# Nanobody substitutions against a bacterial HicB-related protein

The nanobody covered a surface of the bacterial HicB-related protein made up of beta strands, their neighboring loops and a helix. The covered face of the helix ran from charged side chains at one end to a hydrophobic patch at the other.

Target sequence: MDILNIGSHRAVVTYNSTTDMLRGEFLGLNGGADFYASDIPRLKAEGANSLAAFLDVCEENGIDP

Starting nanobody: QWQLVESGGGLVQAGGSLRLSCTASGRTFSNYTDGWYRQTAGNEREWVAFIYFSGSTEYADSVKGRFTISRDNAKNTVYLQMNSLKPEDTAVYYCARIVSSILGIPGNTYWGQGTPVTVSS

The predicted pose of the binder on its target:
Amino acid sequence: MDILNIGSHRAVVTYNSTTDMLRGEFLGLNGGADFYASDIPRLKAEGANSLAAFLDVCEENGIDP
Amino acid sequence: QWQLVESGGGLVQAGGSLRLSCTASGRTFSNYTDGWYRQTAGNEREWVAFIYFSGSTEYADSVKGRFTISRDNAKNTVYLQMNSLKPEDTAVYYCARIVSSILGIPGNTYWGQGTPVTVSS
């Protein structure tokens, strides 16, 4: 199990054979969030975008992240 | 809950062009990545191009410089512009939408039915 740091957050990285992509899934986020990319550098970038979107939805809806 | 419908496939001569379209039903606030895959008989489906949630694009080496993926969010449609087509590009082309999970809402990967492309020499 590989761990990826995205800012102050951590994500578990797994391989998805159906899409031939890497999947990152955040640890400790309310209700979870995941993201996908073909390689680690792209996965880090997509993870940052996923986190930002998650936090925006939480703020807009009054949800603790 | 998602349906993807491809169109634009057909028969074309080598050196020609085709534009594939993939229209998704429904909308989500979840992140999604869209991709085009292709498959020939007896082989595994291979990815061709991705357009990430961020808008960044990626291409398989075999199609770089010839294929362009794009997305029109207002029409909920993903395109694959295929130029300088070669006989080895002959395949069934599938679009896929990889919808992320968020806030307890599960994601999924959704596939179109496939649109055949034949490139004659």

The complexes were modeled and the binding outcomes predicted from them, so neither was measured. Residues are numbered sequentially along each chain, without an antibody numbering scheme.

At the start, the binder's CDR2 lay against target Met21, Ser38, Arg42 and Glu46. CDR3 followed the target backbone from Gly31 to Asp34 and reached the hydrophobic patch, while framework aromatics covered target Thr18 to Asp20. Each variant was made from the best design so far and compared with it.

## Tyrosine 52 to phenylalanine and serine 54 to aspartate

This CDR2 pair was predicted to bind far worse and was dropped. Tyr52 had hydrogen-bonded to target Ser38 and rested against Met21, Ala37, Arg42 and Glu46, while binder Ser54 had bonded to that glutamate. The variant could not be placed reliably. Losing the tyrosine hydroxyl and bringing two acids together were both plausible causes.

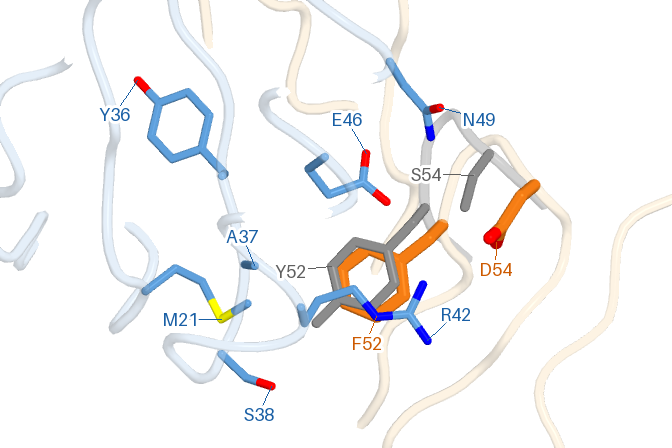
Tyrosine 52 to phenylalanine and serine 54 to aspartate, with old side chains gray, new ones orange and target residues, including Ser38 and Glu46, blue. Here and below, any dashes link polar atoms that lie close in one sampled model; a bond that most other predictions lack is treated as absent in the text.

## Glutamate 58 to aspartate

Shortening this CDR2 acid was expected to enhance affinity, and Asp58 was carried forward. It kept the hydrogen bond to target Ser38 and the salt bridge with Arg42, but no longer sat close to target Asp39, which probably eased charge repulsion. Framework Trp47 also gained contact with target Ser38.

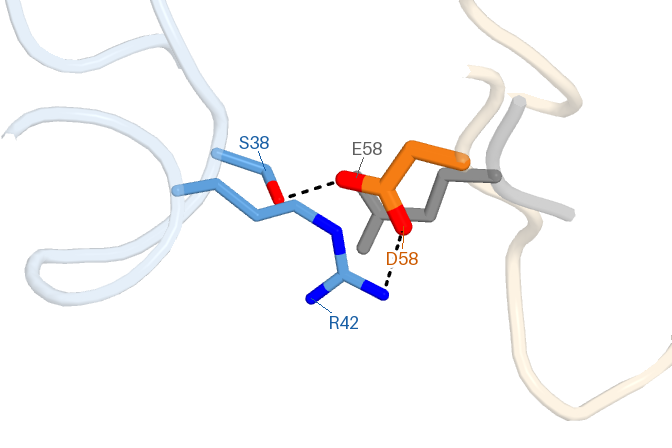
Glutamate 58 to aspartate, beside target Ser38 and Arg42.

## Aspartate 58 to serine and glycine 104 to leucine

Predicted affinity was lower with this pair, and neither substitution was kept. Ser58 hydrogen-bonded to target Ser38 and Arg42 but, being neutral, could not form the salt bridge. In CDR3, Leu104 lost glycine's backbone bond to target Gly31 and found no stable replacement. Either loss could have mattered.

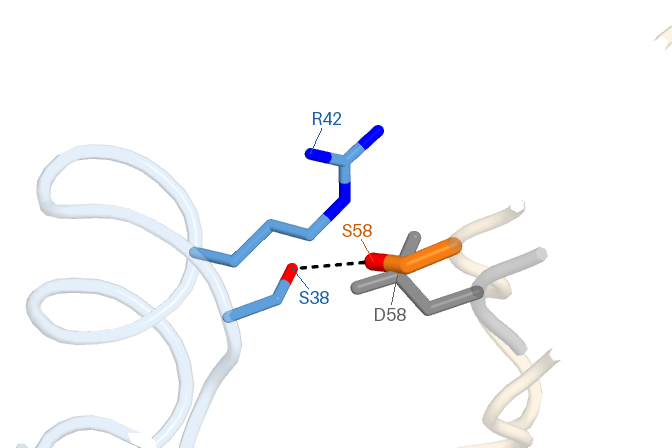
Aspartate 58 to serine, beside target Ser38 and Arg42.

## Asparagine 31 to arginine

Arginine at this CDR1 position made a poorer predicted binder, so Asn31 stayed. The asparagine had only grazed target Ser50 and Ala53, whereas Arg31 hydrogen-bonded to Ser50. However, binder Phe53, Ser100 and Leu103 lost their packing against target Asn49, Asp34 and Ile63, respectively, which may have outweighed the new bond.

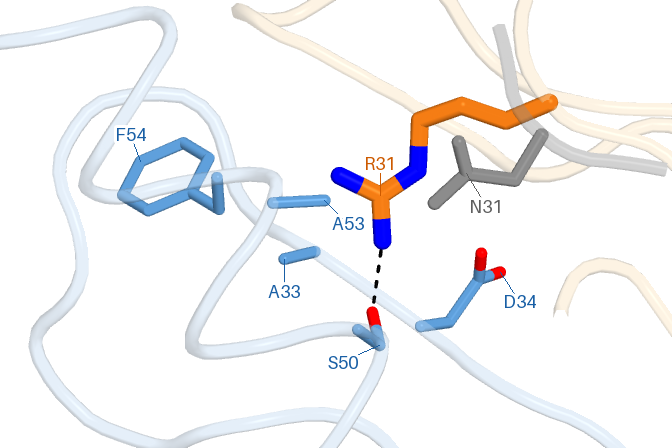
Asparagine 31 to arginine, near target Ser50, Ala53 and Phe54.

## Isoleucine 98 to arginine

This CDR3 substitution was expected to reduce affinity sharply and was discarded. Ile98 had nestled against target Thr19 and Tyr36, and the arginine variant gave no dependable model of the complex. A long, charged side chain probably fitted poorly where a compact hydrophobic one had been.

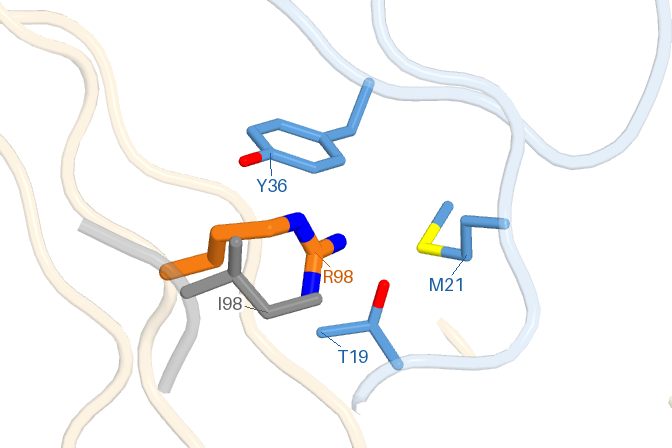
Isoleucine 98 to arginine, near target Thr19, Met21 and Tyr36.

## Isoleucine 98 to valine and leucine 103 to tryptophan

Together these left predicted affinity about the same, and they were not adopted. The smaller Val98 still touched target Tyr36 but no longer reached Thr19. Trp103 kept leucine's contacts with target Phe54 and Ile63 and added Val57, Cys58 and Asn61. Gains and losses may have canceled, or both substitutions may have been nearly neutral.

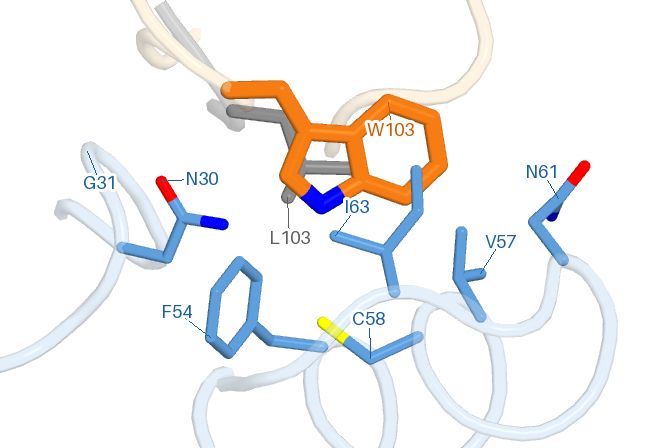
Leucine 103 to tryptophan, with target Phe54, Val57, Cys58, Asn61 and Ile63.

## Asparagine 31 to valine and tyrosine 52 to asparagine

This variant was a far poorer predicted binder and was set aside. Val31 gained packing against target Ala33 and Phe54. Asn52 bonded to the backbone of target Tyr36 and still touched Glu46, but gave up tyrosine's contacts with Met21, Ala37, Ser38 and Arg42. Removing the ring seemed the likelier cause, although it was not isolated.

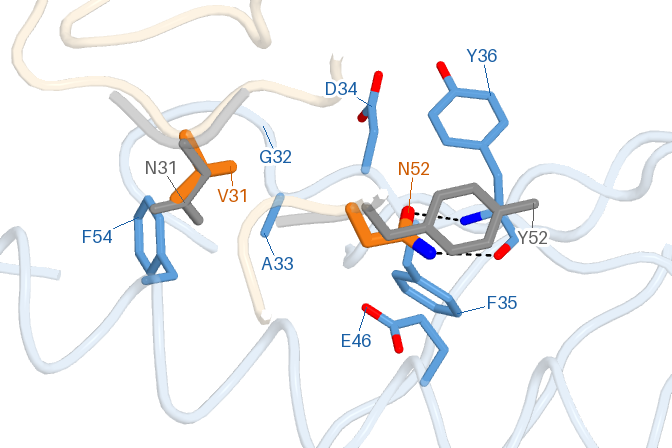
Tyrosine 52 to asparagine and asparagine 31 to valine near target Ala33, Tyr36, Glu46 and Phe54, with the old binder overlaid on the new pose.

## Phenylalanine 53 to proline and serine 101 to asparagine

The variant carrying both was predicted to bind better and became the best design so far. Phe53 had leaned on target Asn49 and Ala53, whereas Pro53 only brushed the helix. Asn101 preserved the backbone pairing with target Asp34 and added packing against Ala33 and Asp34. Proline may have stiffened CDR2, or asparagine may have seated CDR3 better; their contributions were not separated.

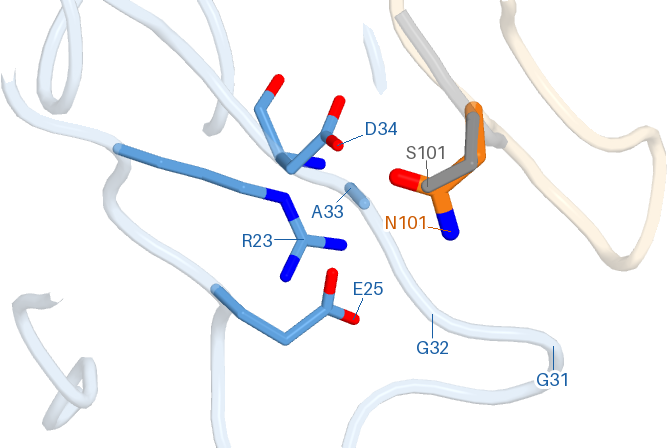
Serine 101 to asparagine, beside target Gly32, Ala33 and Asp34.

## Asparagine 31 to arginine, alongside Pro53 and Asn101

In this background, arginine gave higher predicted affinity and was retained. Where Asn31 had made only glancing contact, Arg31 hydrogen-bonded to target Asn49 and lay against Asn49 and Ala53. Binder Phe53 had covered those same residues when arginine was tried earlier, so its replacement may have freed the site. The same substitution thus had opposite outcomes in two backgrounds.

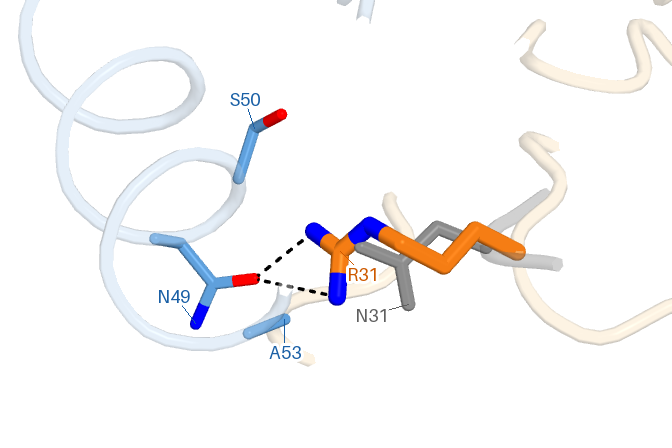
Asparagine 31 to arginine, with target Asn49, Ser50 and Ala53.

## Aspartate 58 to glutamate and glycine 104 to phenylalanine

Predicted affinity fell steeply, and the pair was rejected. Glu58 kept the salt bridge with target Arg42 but brought its charge back toward Asp39. Phe104 lay against target Asn30 and Gly31 without glycine's backbone bond, and binder Arg31 lost its bond to target Asn49. The added packing apparently could not offset these costs.

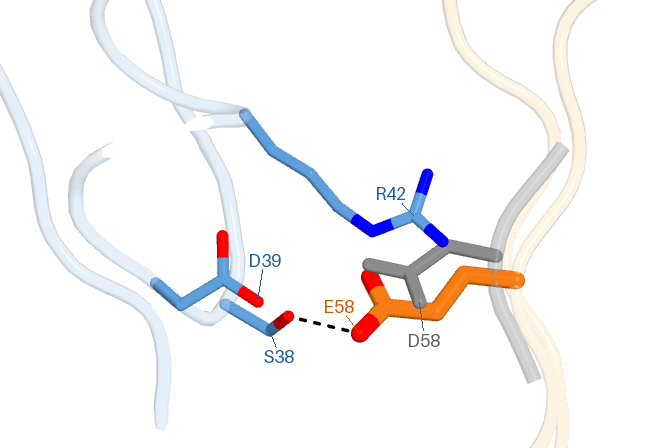
Aspartate 58 to glutamate, with target Ser38, Asp39 and Arg42.

## Arginine 31 to asparagine and aspartate 58 to glutamate

Restoring these two starting residues produced a much poorer predicted binder, so Arg31 and Asp58 remained. Asn31 only skimmed the target helix, Glu58 again approached target Asp39, and binder Ser54 lost its bond to target Glu46. The outcome agreed with the earlier single substitutions at both positions.

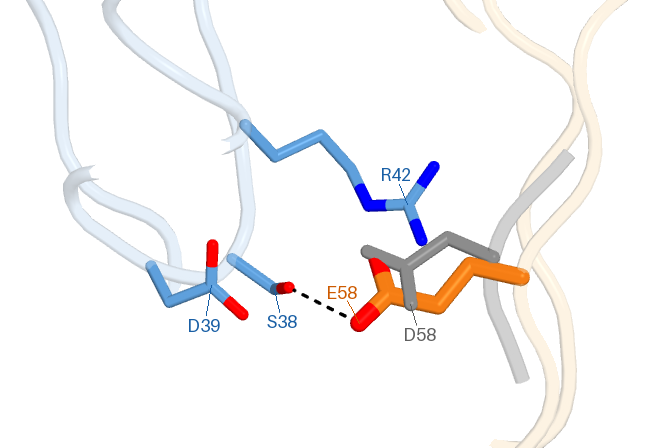
Aspartate 58 to glutamate in the Asn31 variant, near target Ser38, Asp39 and Arg42.

## Serine 54 to glutamine

With glutamine here, the nanobody was predicted to bind far worse, and serine was kept. Ser54 had bonded to target Glu46 and touched Asn49, while Gln54 merely grazed target Ala52. Binder Arg31 also lost its hold on Asn49. The site seemed to need a short hydrogen-bond donor, with little room for a longer one.

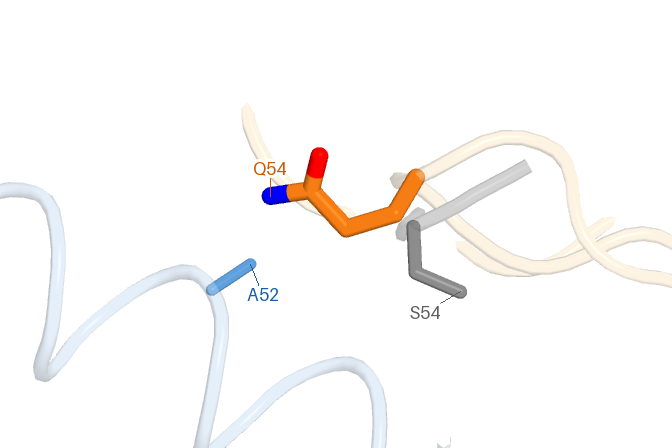
Serine 54 to glutamine near target Ala52, with the old binder overlaid on the new pose.

## Tyrosine 52 to lysine

Lysine was expected to reduce affinity greatly and was not taken forward. Tyr52 had contacted target Met21, Ala37 and Glu46 and bonded to the Ser38 backbone. No trustworthy arrangement emerged for the variant. Although lysine could in principle pair with Glu46, its flexible chain probably could not replace a broad ring tipped with a hydroxyl.

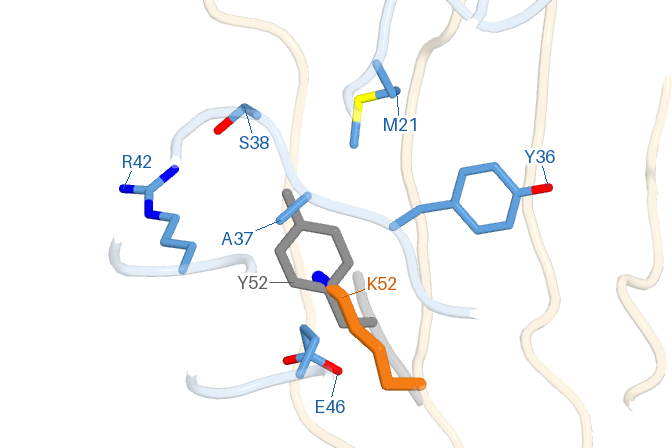
Tyrosine 52 to lysine, among target Met21, Ala37, Ser38 and Glu46.

## Glycine 104 to aspartate

This substitution lowered predicted affinity, so glycine stayed. Asp104 lost the backbone bond to target Gly31 and made no lasting contact. Nearby, binder Ser100 and Asn101 lost bonds to the backbone of target Asp34, and binder Ile102 left target Phe54. Glycine may have permitted a loop shape that kept this whole stretch aligned.

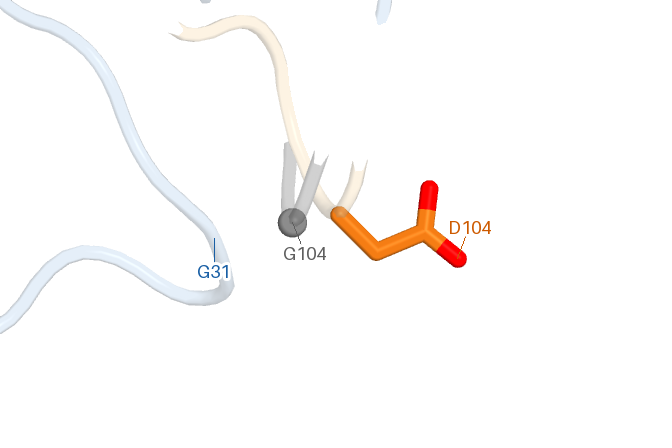
Glycine 104 to aspartate, beside target Gly31.

## Asparagine 101 to serine and leucine 103 to glycine

The result was a poorer predicted binder, leaving the best design so far unchanged. Ser101 still paired with target Asp34. Gly103 kept the backbone bond to target Gly32 but lost leucine's packing against Phe54, Val57 and Ile63. Uncovering that hydrophobic patch was a likely cost, though the serine may have contributed.

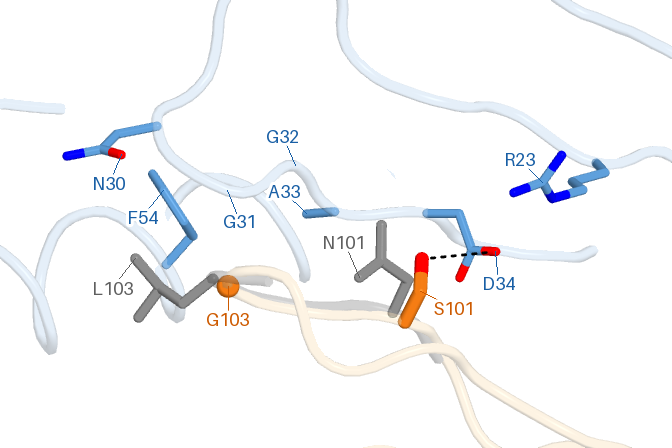
Leucine 103 to glycine and asparagine 101 to serine, near target Gly32, Asp34 and Phe54.

## Serine 100 to tyrosine

Predicted affinity was far lower with tyrosine, and the variant was dropped. Tyr100 exchanged serine's bond to the backbone of target Asp34 for packing against Phe35 and Tyr36. Binder Arg31 and Tyr52 also lost contact with target Asn49 and Met21, respectively, suggesting that the bulky ring disturbed the other loops.

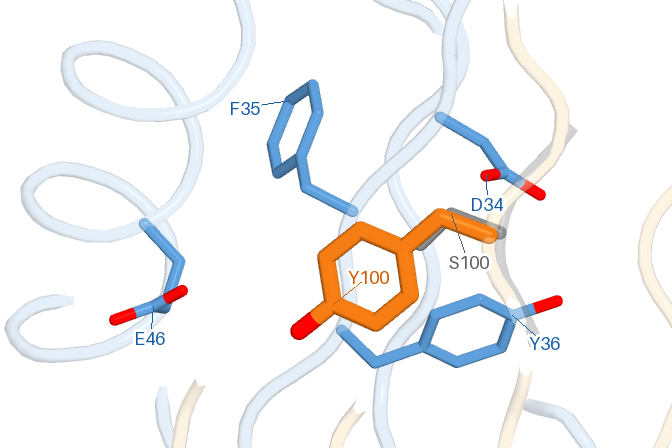
Serine 100 to tyrosine, with target Asp34, Phe35 and Tyr36.

## Serine 54 to asparagine and threonine 109 to asparagine

This pair was predicted to bind much worse and was not kept. The nanobody adopted a different pose: Asn54 brushed target Gly7 instead of engaging Glu46 and Asn49, and the faint contact of position 109 moved from target Thr19 to Arg42. These contacts explained little, although the earlier glutamine variant pointed toward the loss of Ser54.

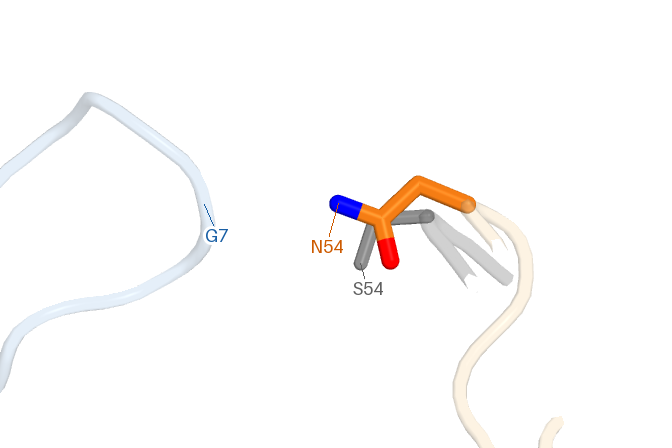
Serine 54 to asparagine near target Gly7, with the old binder overlaid on the new pose.

## The substitutions carried forward

The best design overall combined asparagine 31 to arginine, phenylalanine 53 to proline, glutamate 58 to aspartate and serine 101 to asparagine. It was predicted to bind far better than the start, and its interface was modeled with confidence.

Final nanobody: QWQLVESGGGLVQAGGSLRLSCTASGRTFSRYTDGWYRQTAGNEREWVAFIYPSGSTDYADSVKGRFTISRDNAKNTVYLQMNSLKPEDTAVYYCARIVSNILGIPGNTYWGQGTPVTVSS

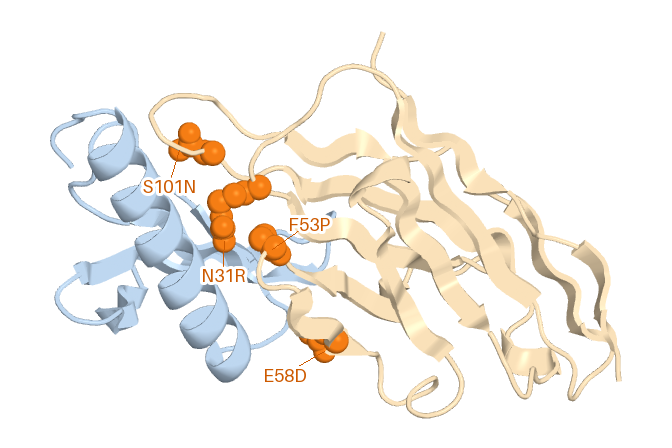
The whole final complex, with the target pale blue, the binder pale orange and side chains that differ from the start as orange spheres.

## What the target wanted from a binder

In CDR2, the predictions favored tyrosine at 52 to span target Met21, Ala37, Ser38 and Glu46, and a small hydroxyl at 54 to bond with Glu46. Position 58 was best served by a short acid that reached target Arg42 while staying clear of Asp39. In CDR1, arginine at 31 was favored against target Asn49, but only once binder Pro53 and Asn101 were present.

In CDR3, they favored a compact hydrophobic residue at 98 against target Tyr36, serine at 100 and glycine at 104, with backbone bonding to target Gly31, Gly32 and Asp34 intact. Position 103 appeared to need a sizable hydrophobic side chain over target Phe54, Val57 and Ile63, and leucine sufficed. The framework contacts were never tested by substitution.

The predictions argued against positive charge at 52 or 98, larger side chains at 54, 100 or 104, and a longer acid at 58. New packing was generally a poor trade when it came at the expense of hydrogen bonds to the target's backbone.